Interviewer: The target is ferrous iron transport protein A from Eubacteriales: MKENLHATKKANALCDLKKGQFGCVNGLDSSEGMNRRLQDIGLIEGTTVECVQLSPGGELAAYLVRGAVMALRTEDAAKVYINKM

The starting binder is a nanobody: QVQLQESGGGLVQPGGSLRLSCAASGRTPSKYIVSWFRQAPGKEREFVAVADWFQGIIFYADSVQGRFTVSRDDAKNTVYLQMNSLKPEDTAVYYCAIFIFDGGSSARTYWGQGTQVTVSS

A model of the two together, with the target as the first chain:
């Protein structure tokens, strides 16, 4: 496999957003059940997401998705791929 | 359908405390996410707090961390926002919103009407 695959993962996940930054969802790479839950709440391709707060320890963040706020652990947010806006 | 009504707002001096209530009527499952927002006149609506009762995660905006606490009383179908050490900057209409995820395709966000909090000398 090409080493460029590692480079394409850099800085392109939901957890990479800082407070006030926006991203557009372009994929999910979690378990089937988790992906389904994330999709049900609106984390689907083309959806705009804003990071509205980061925890002090960096373990959690709150995201505004289609008018609802949800908190995600960093390991879960790392599996939501985005294009930074 | 769920209907939400905030209450408990009012006029309070700086340093004072208020407890806001967000009472839900209608069908409420045991698993939901509640958020609090506030909006001052002429300003954008601002995130205050989120409580994910499904995951047991509670998280606050930096501006209120350590002063505000979210809790709930399941018997009363009510969520609370305890606000301590209030500042004039906390003056706003406070809104609760509940995101209900029922495990199917019908996840929804419901908003309350708002309650005014005024912090002034």
């Amino acid at each position: 496999m090409k080493e460029n695959l590692h480079a394409t993962k850099k800085a392109n996940a939901l957890c990479d957003l800082k407070k006030g930054q926006f991203g557009c969802v372009n994929g999910l790479d979690s378990s089937e059940g988790m992906n389904r839950r994330l999709q049900d709440i609106g984390l689907i391709e083309g959806t705009t997401v804003e990071c509205v707060q980061l925890s002090p320890g960096g373990e959690l963040a709150a995201y505004l998705v289609r008018g609802a706020v949800m908190a995600l652990r960093t390991e879960d947010a790392a599996k939501v791929y985005i294009n930074k806006m | 359908q769920v209907q939400l009504q905030e209450s408990g707002g009012g006029l309070v001096q700086p340093g004072g405390s208020l407890r806001l209530s967000c009472a839900a009527s209608g069908r409420t499952p045991s698993k939901y996410i509640v958020s609090w927002f506030r909006q001052a006149p002429g300003k954008e609506r601002e995130f205050v707090a989120v409580a994910d009762w499904f995951q047991g995660i509670i998280f606050y905006a930096d501006s209120v961390q350590g002063r505000f606490t979210v809790s709930r009383d399941d018997a009363k179908n009510t969520v609370y926002l305890q606000m301590n050490s209030l500042k004039p900057e906390d003056t706003a209409v406070y809104y609760c919103a509940i995101f209900i995820f029922d495990g199917g395709s019908s996840a929804r966000t419901y908003w309350g009407q708002g309650t005014q909090v005024t912090v002034s000398s």

Where do they meet?

Designer: Numbering runs sequentially along each chain, with no antibody scheme. The binder's framework and CDR2 cover target strands bearing Gln53, Ala62 and Val69, while CDR3 reaches the target's Ala68 and a helix carrying Asp40 and Ile41. All structures and outcomes here are computed predictions, not measurements.

Interviewer: Would the nanobody bind better or worse after G104T?

Designer: Neither, it is predicted to be similar. Gly104 in CDR3 only grazes the target's Asp40, and threonine finds no lasting contact, so little is at stake. The starting design remains the template, the best so far, on which the next substitution is made.

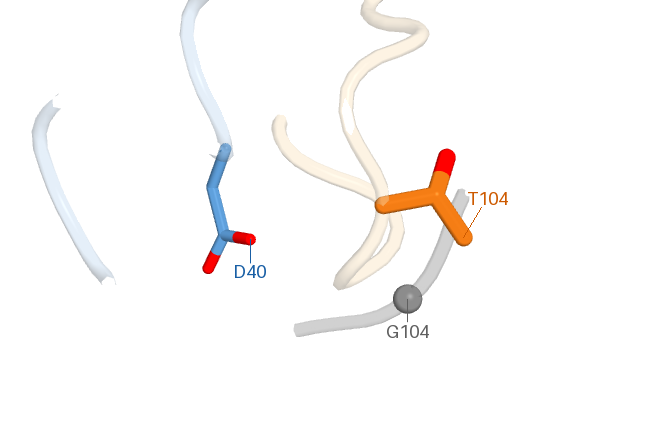
G104T near the target's Asp40, with the old binder laid onto the new pose, the old side chain gray, the new one orange and target residues blue. Only one of the repeated predictions is pictured each time, with dashes for its possible hydrogen bonds; the text counts only contacts that most of the models share.

Interviewer: How would T109L change engagement with the target?

Designer: It greatly strengthens predicted engagement. Thr109 in CDR3 hardly reaches the target's Gly67 and Ala68, whereas leucine settles against Ala68. A longer, nonpolar side chain plausibly suits this hydrophobic spot. The binder's Phe37, Val50 and Gln55 also gain contacts, though its Phe47 loses one. This design becomes the template.

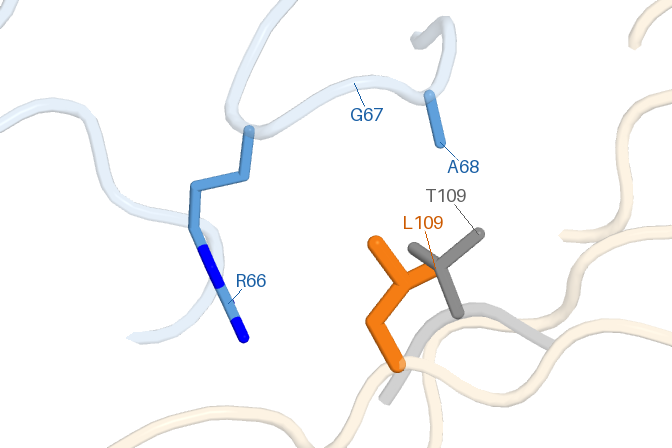
T109L beside the target's Arg66, Gly67 and Ala68.

Interviewer: What's the likely effect of D52T?

Designer: A large predicted loss in binding. Asp52 in CDR2 merely brushes the target's Ala71, and threonine holds no contact. However, the binder's Phe37, Phe54 and Phe99 lose packing against the target's Ala68, Arg37 and Ile41, respectively, so aspartate may help seat the wider interface.

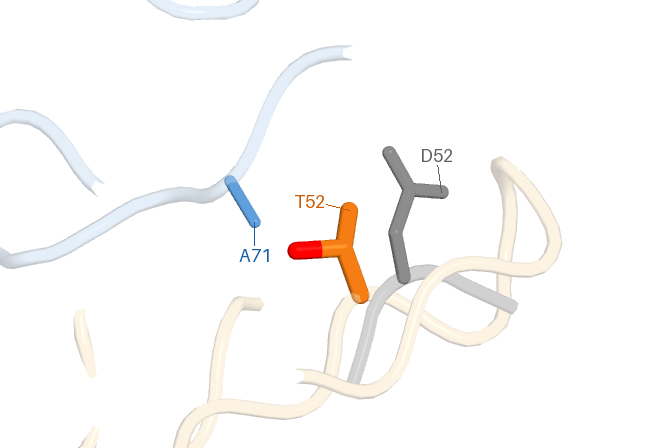
D52T near the target's Ala71.

Interviewer: What happens when the binder carries A97L?

Designer: Modelled binding deteriorates sharply. At the base of CDR3, a faint contact with the target's Ala68 shifts to Gly67. Other contacts form, but those that the binder's Phe37, Val50 and Gln55 gained with T109L disappear, suggesting that the bulk displaces the nanobody.

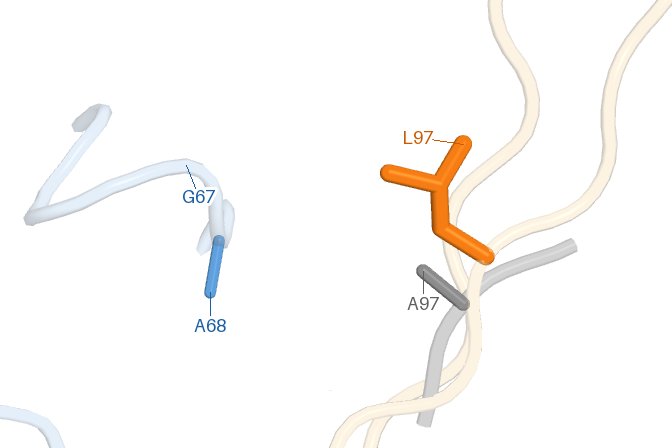
A97L beside the target's Gly67 and Ala68.

Interviewer: True or false: S106G would boost affinity.

Designer: False; predicted affinity stays level. Serine and glycine at this CDR3 position both just skim the target's Asp40, so the hydroxyl seems dispensable. The template keeps serine.

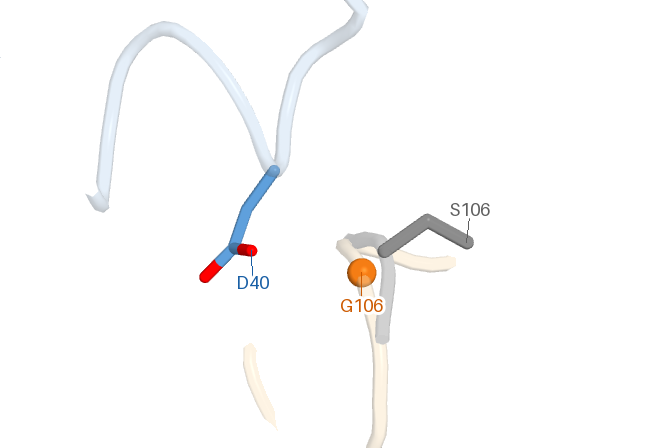
S106G near the target's Asp40.

Interviewer: Does F59W leave affinity intact?

Designer: No, computed affinity drops steeply. Phe59 in CDR2 lies against the target's Gln53, Ser55, Ala61, Ala62 and Ala71. Tryptophan exchanges Ala71 for Leu54 and Leu60, while the binder's Gln55 loses its hydrogen bond to the target's Arg73. The larger ring may fit only by shifting its neighbours.

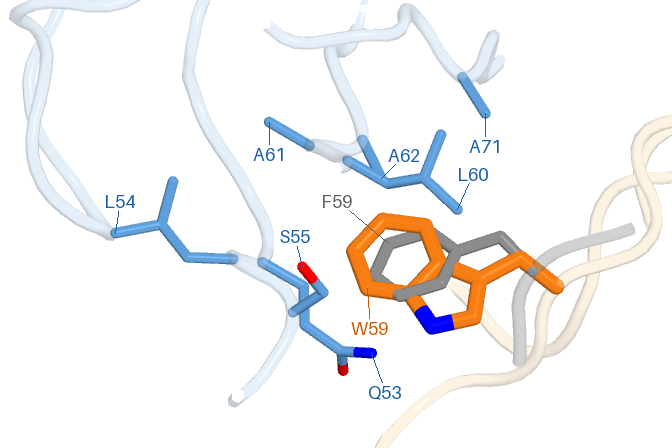
F59W among the target's Gln53, Leu54, Leu60, Ala62 and Ala71.

Interviewer: Would binding be better or worse after F59T?

Designer: Far worse, by prediction. The variant cannot be placed reliably on the target, so its contacts are unknown. A small, polar threonine presumably cannot cover the strand surface as phenylalanine does.

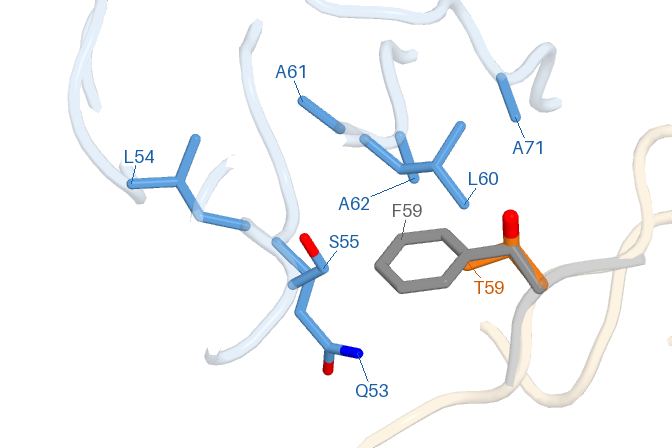
F59T laid onto the template's pose, by the target's Gln53, Ser55, Ala61 and Ala62.

Interviewer: How would G104W change engagement?

Designer: It weakens modelled engagement. In the current template, Gly104 makes a backbone hydrogen bond to the target's Arg36. Tryptophan loses it and only grazes the target's Arg36 and Asp40, probably leaving its large ring with little to cover.

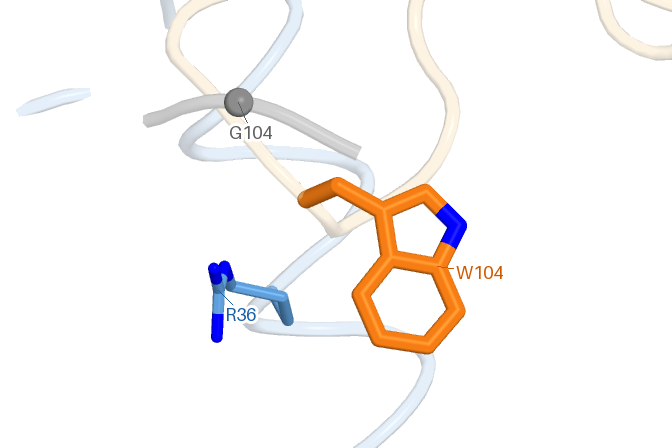
G104W near the target's Arg36, with the old binder laid onto the new pose.

Interviewer: What's the likely effect of V50Y?

Designer: A loss in binding is expected. Val50 in CDR2 rests on the target's Val69 and Met70, and tyrosine extends to Ala71 as well. Despite some gains elsewhere, the binder's Phe37 and Phe54 lose packing, and its Ala107 loses a backbone hydrogen bond with the target's Asp40. The extra reach seems to cost overall fit.

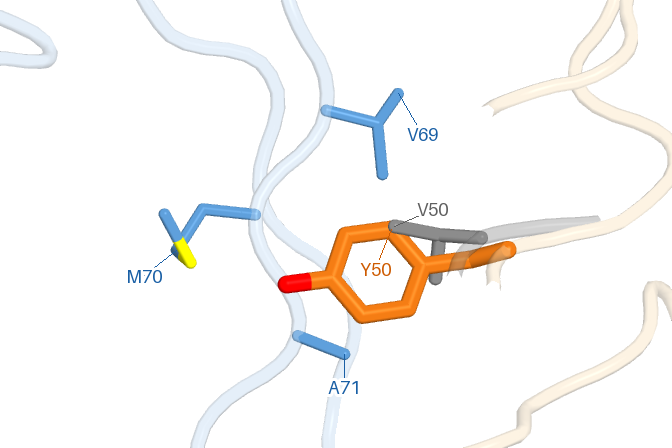
V50Y against the target's Val69, Met70 and Ala71.

Interviewer: What happens to binding with L109I?

Designer: It is predicted to deteriorate. Isoleucine keeps leucine's contact with the target's Ala68 and adds Arg66, but the binder's Gln55 loses its bond to the target's Arg73, and the binder's Ala107 loses packing. Branching nearer the backbone may suit this spot less well.

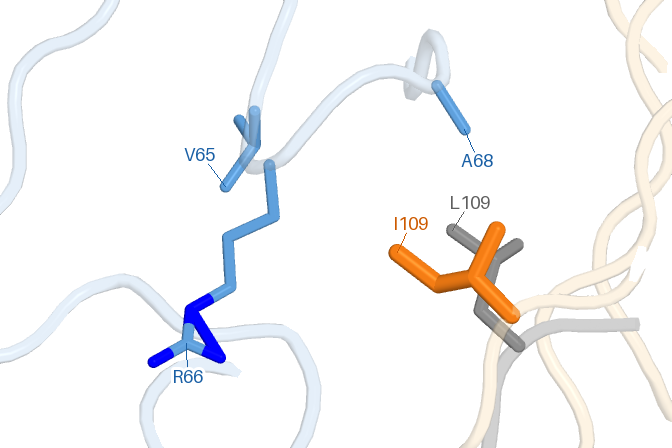
L109I beside the target's Val65, Arg66 and Ala68.

Interviewer: True or false: G104R would raise affinity.

Designer: False; computed affinity is about the same. Arginine gives up glycine's backbone bond to the target's Arg36 and just brushes Asp40, so that bond appears not to be essential. The template is unchanged.

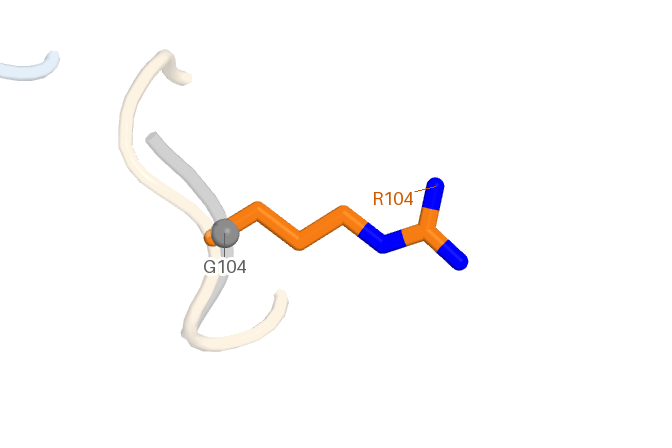
G104R, with no target residue close enough to draw.

Interviewer: Does affinity hold with A107W?

Designer: No, predicted affinity falls a long way. Ala107 in CDR3 nestles against the target's Asp40 and makes backbone hydrogen bonds to it and to Arg66. Tryptophan touches both, plus the target's Ile41 and Gly42, but makes neither bond. A small side chain probably lets the backbone approach closely enough.

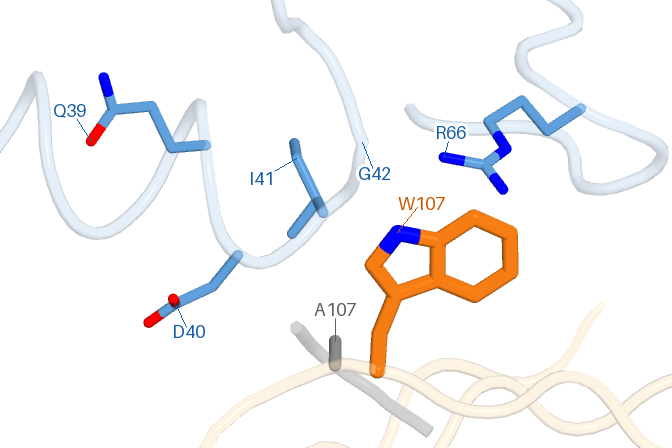
A107W by the target's Asp40, Ile41, Gly42 and Arg66.

Interviewer: Better or worse after G103A?

Designer: Worse, the prediction says. Gly103 in CDR3 lightly touches the target's Arg36, and alanine has no stable contact, while the binder's Ser35 gains a hydrogen bond. These contacts don't explain the loss, though the loop may need glycine's flexibility.

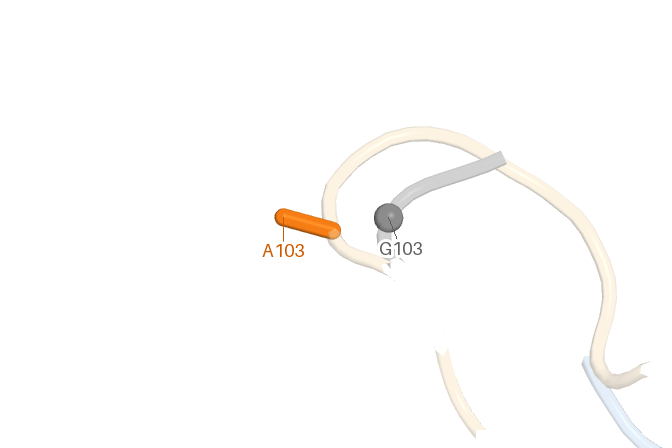
G103A, with no target residue near enough to show.

Interviewer: How would G104L alter engagement?

Designer: It weakens computed engagement. Glycine's backbone bond to the target's Arg36 gives way to a glancing contact. Since threonine and arginine are tolerated here, while tryptophan and leucine are not, the problem may be hydrophobic bulk with nowhere to bury itself.

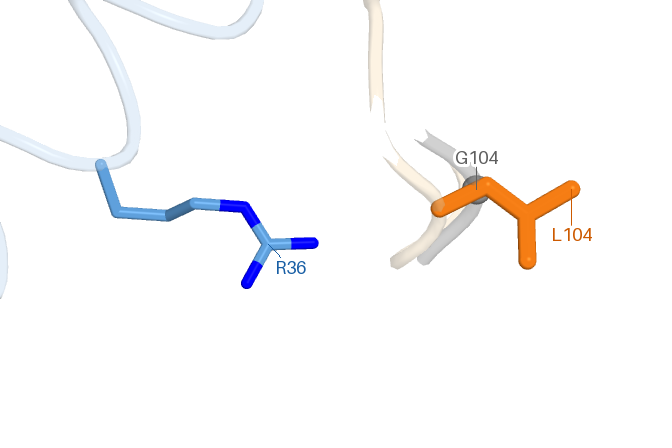
G104L near the target's Arg36.

Interviewer: What's the likely effect of K31D?

Designer: A predicted gain in binding. Lys31 in CDR1 has no steady partner, whereas aspartate forms a salt bridge with the target's Arg37, as the binder's Asp52 now does too. Replacing a positive charge with a negative one plausibly suits that arginine. The binder's Ile57 also gains the target's Ala71 and Leu72, as the binder's Phe59 leaves that alanine. The template now carries K31D/T109L.

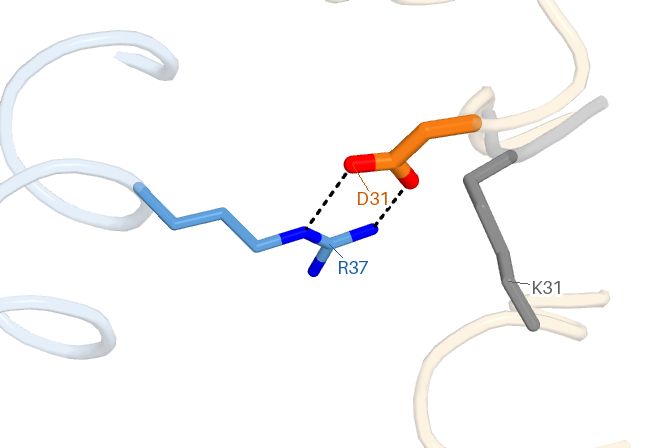
K31D beside the target's Arg37.

Interviewer: What happens when the binder carries F99P?

Designer: Predicted binding deteriorates badly. Phe99 in CDR3 spans the target's Ile41 and Ala68, linking helix and strand, while proline holds neither. The salt bridge from the binder's Asp31 also goes. Proline removes the aromatic surface and may distort the loop besides.

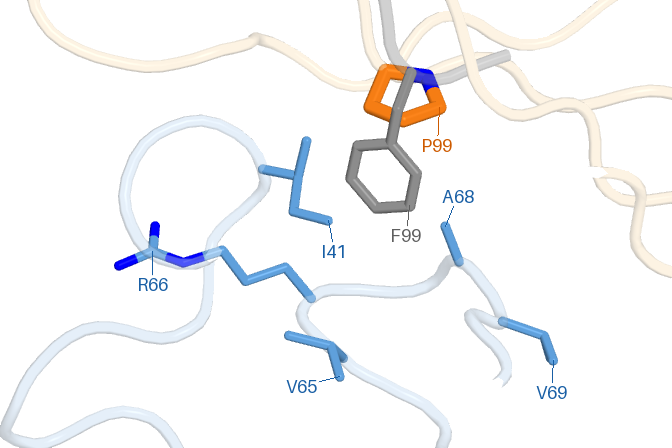
F99P by the target's Ile41, Ala68 and Val69.

Interviewer: True or false: D31Y would boost affinity.

Designer: False; modelled affinity goes down. Tyrosine leans on the target's Arg37 and hydrogen-bonds to it, but the salt bridge is gone, and the binder's Ile33, Phe54 and Ile57 lose contacts. With aspartate ahead of both lysine and tyrosine, negative charge seems to be what counts.

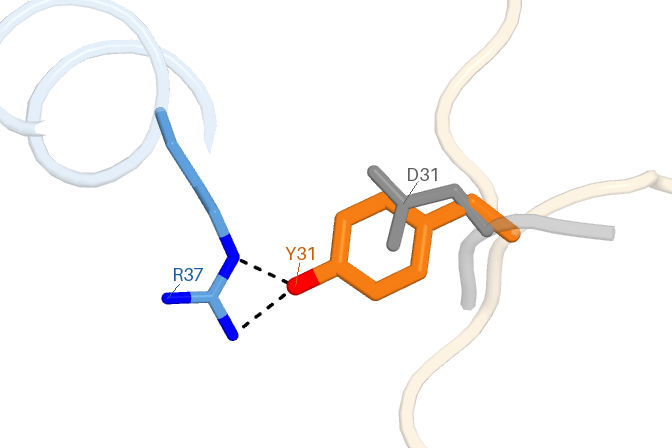
D31Y beside the target's Arg37.

Interviewer: Does F101H leave affinity intact?

Designer: No, affinity is expected to drop. Phe101 in CDR3 covers the target's Arg37, Asp40 and Ile41. Histidine keeps only Asp40, adding a hydrogen bond to it, and the binder's Asp31 loses its salt bridge. A polar contact apparently cannot replace broad coverage of the helix.

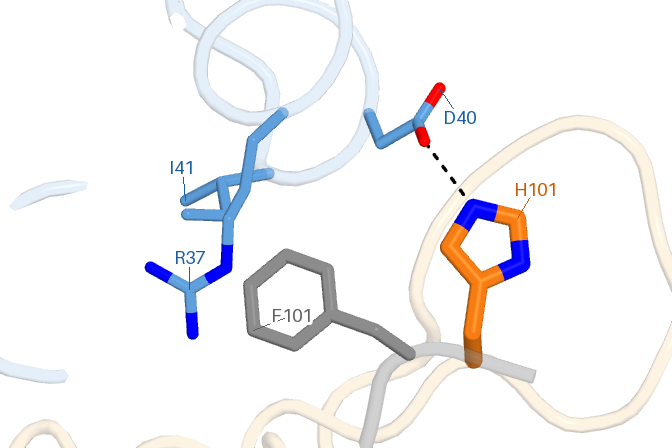
F101H against the target's Arg37, Asp40 and Ile41.

Interviewer: Which design comes out best?

Designer: K31D/T109L, predicted to bind far better than the start: QVQLQESGGGLVQPGGSLRLSCAASGRTPSDYIVSWFRQAPGKEREFVAVADWFQGIIFYADSVQGRFTVSRDDAKNTVYLQMNSLKPEDTAVYYCAIFIFDGGSSARLYWGQGTQVTVSS

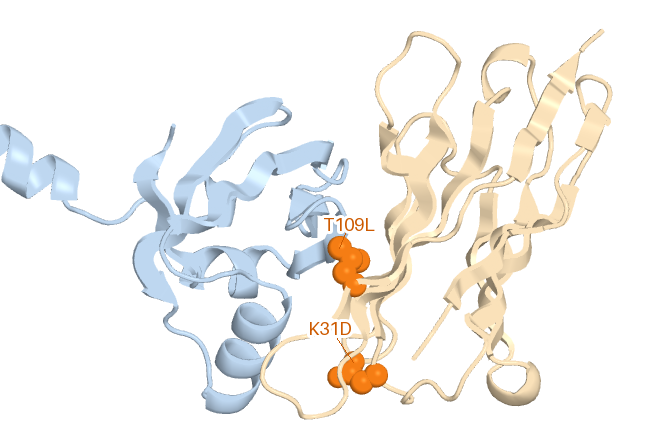
The final complex, with the target pale blue, the binder pale orange and the K31D/T109L side chains as orange spheres.

Interviewer: What does this target want from a binder?

Designer: The predictions favor closely fitted hydrophobic side chains over the target's strands: the binder's Val50, Phe59 and Leu109, alongside framework Phe37 and Phe47, whose role rests on contacts alone. At the target's helix, they favor the binder's Phe99 and Phe101 against Ile41, and aspartates at binder positions 31 and 52 facing the target's Arg37. They also favor alanine at 107, where the binder's backbone bonds to the target, and glycine at 103.

They disfavor extra bulk at binder positions 50, 59, 97 and 107, replacing phenylalanine with smaller residues at 59, 99 or 101, branching near the backbone at 109, and large hydrophobic residues at 104. A side chain that touches more of the target often fares worse in these predictions when it costs contacts elsewhere.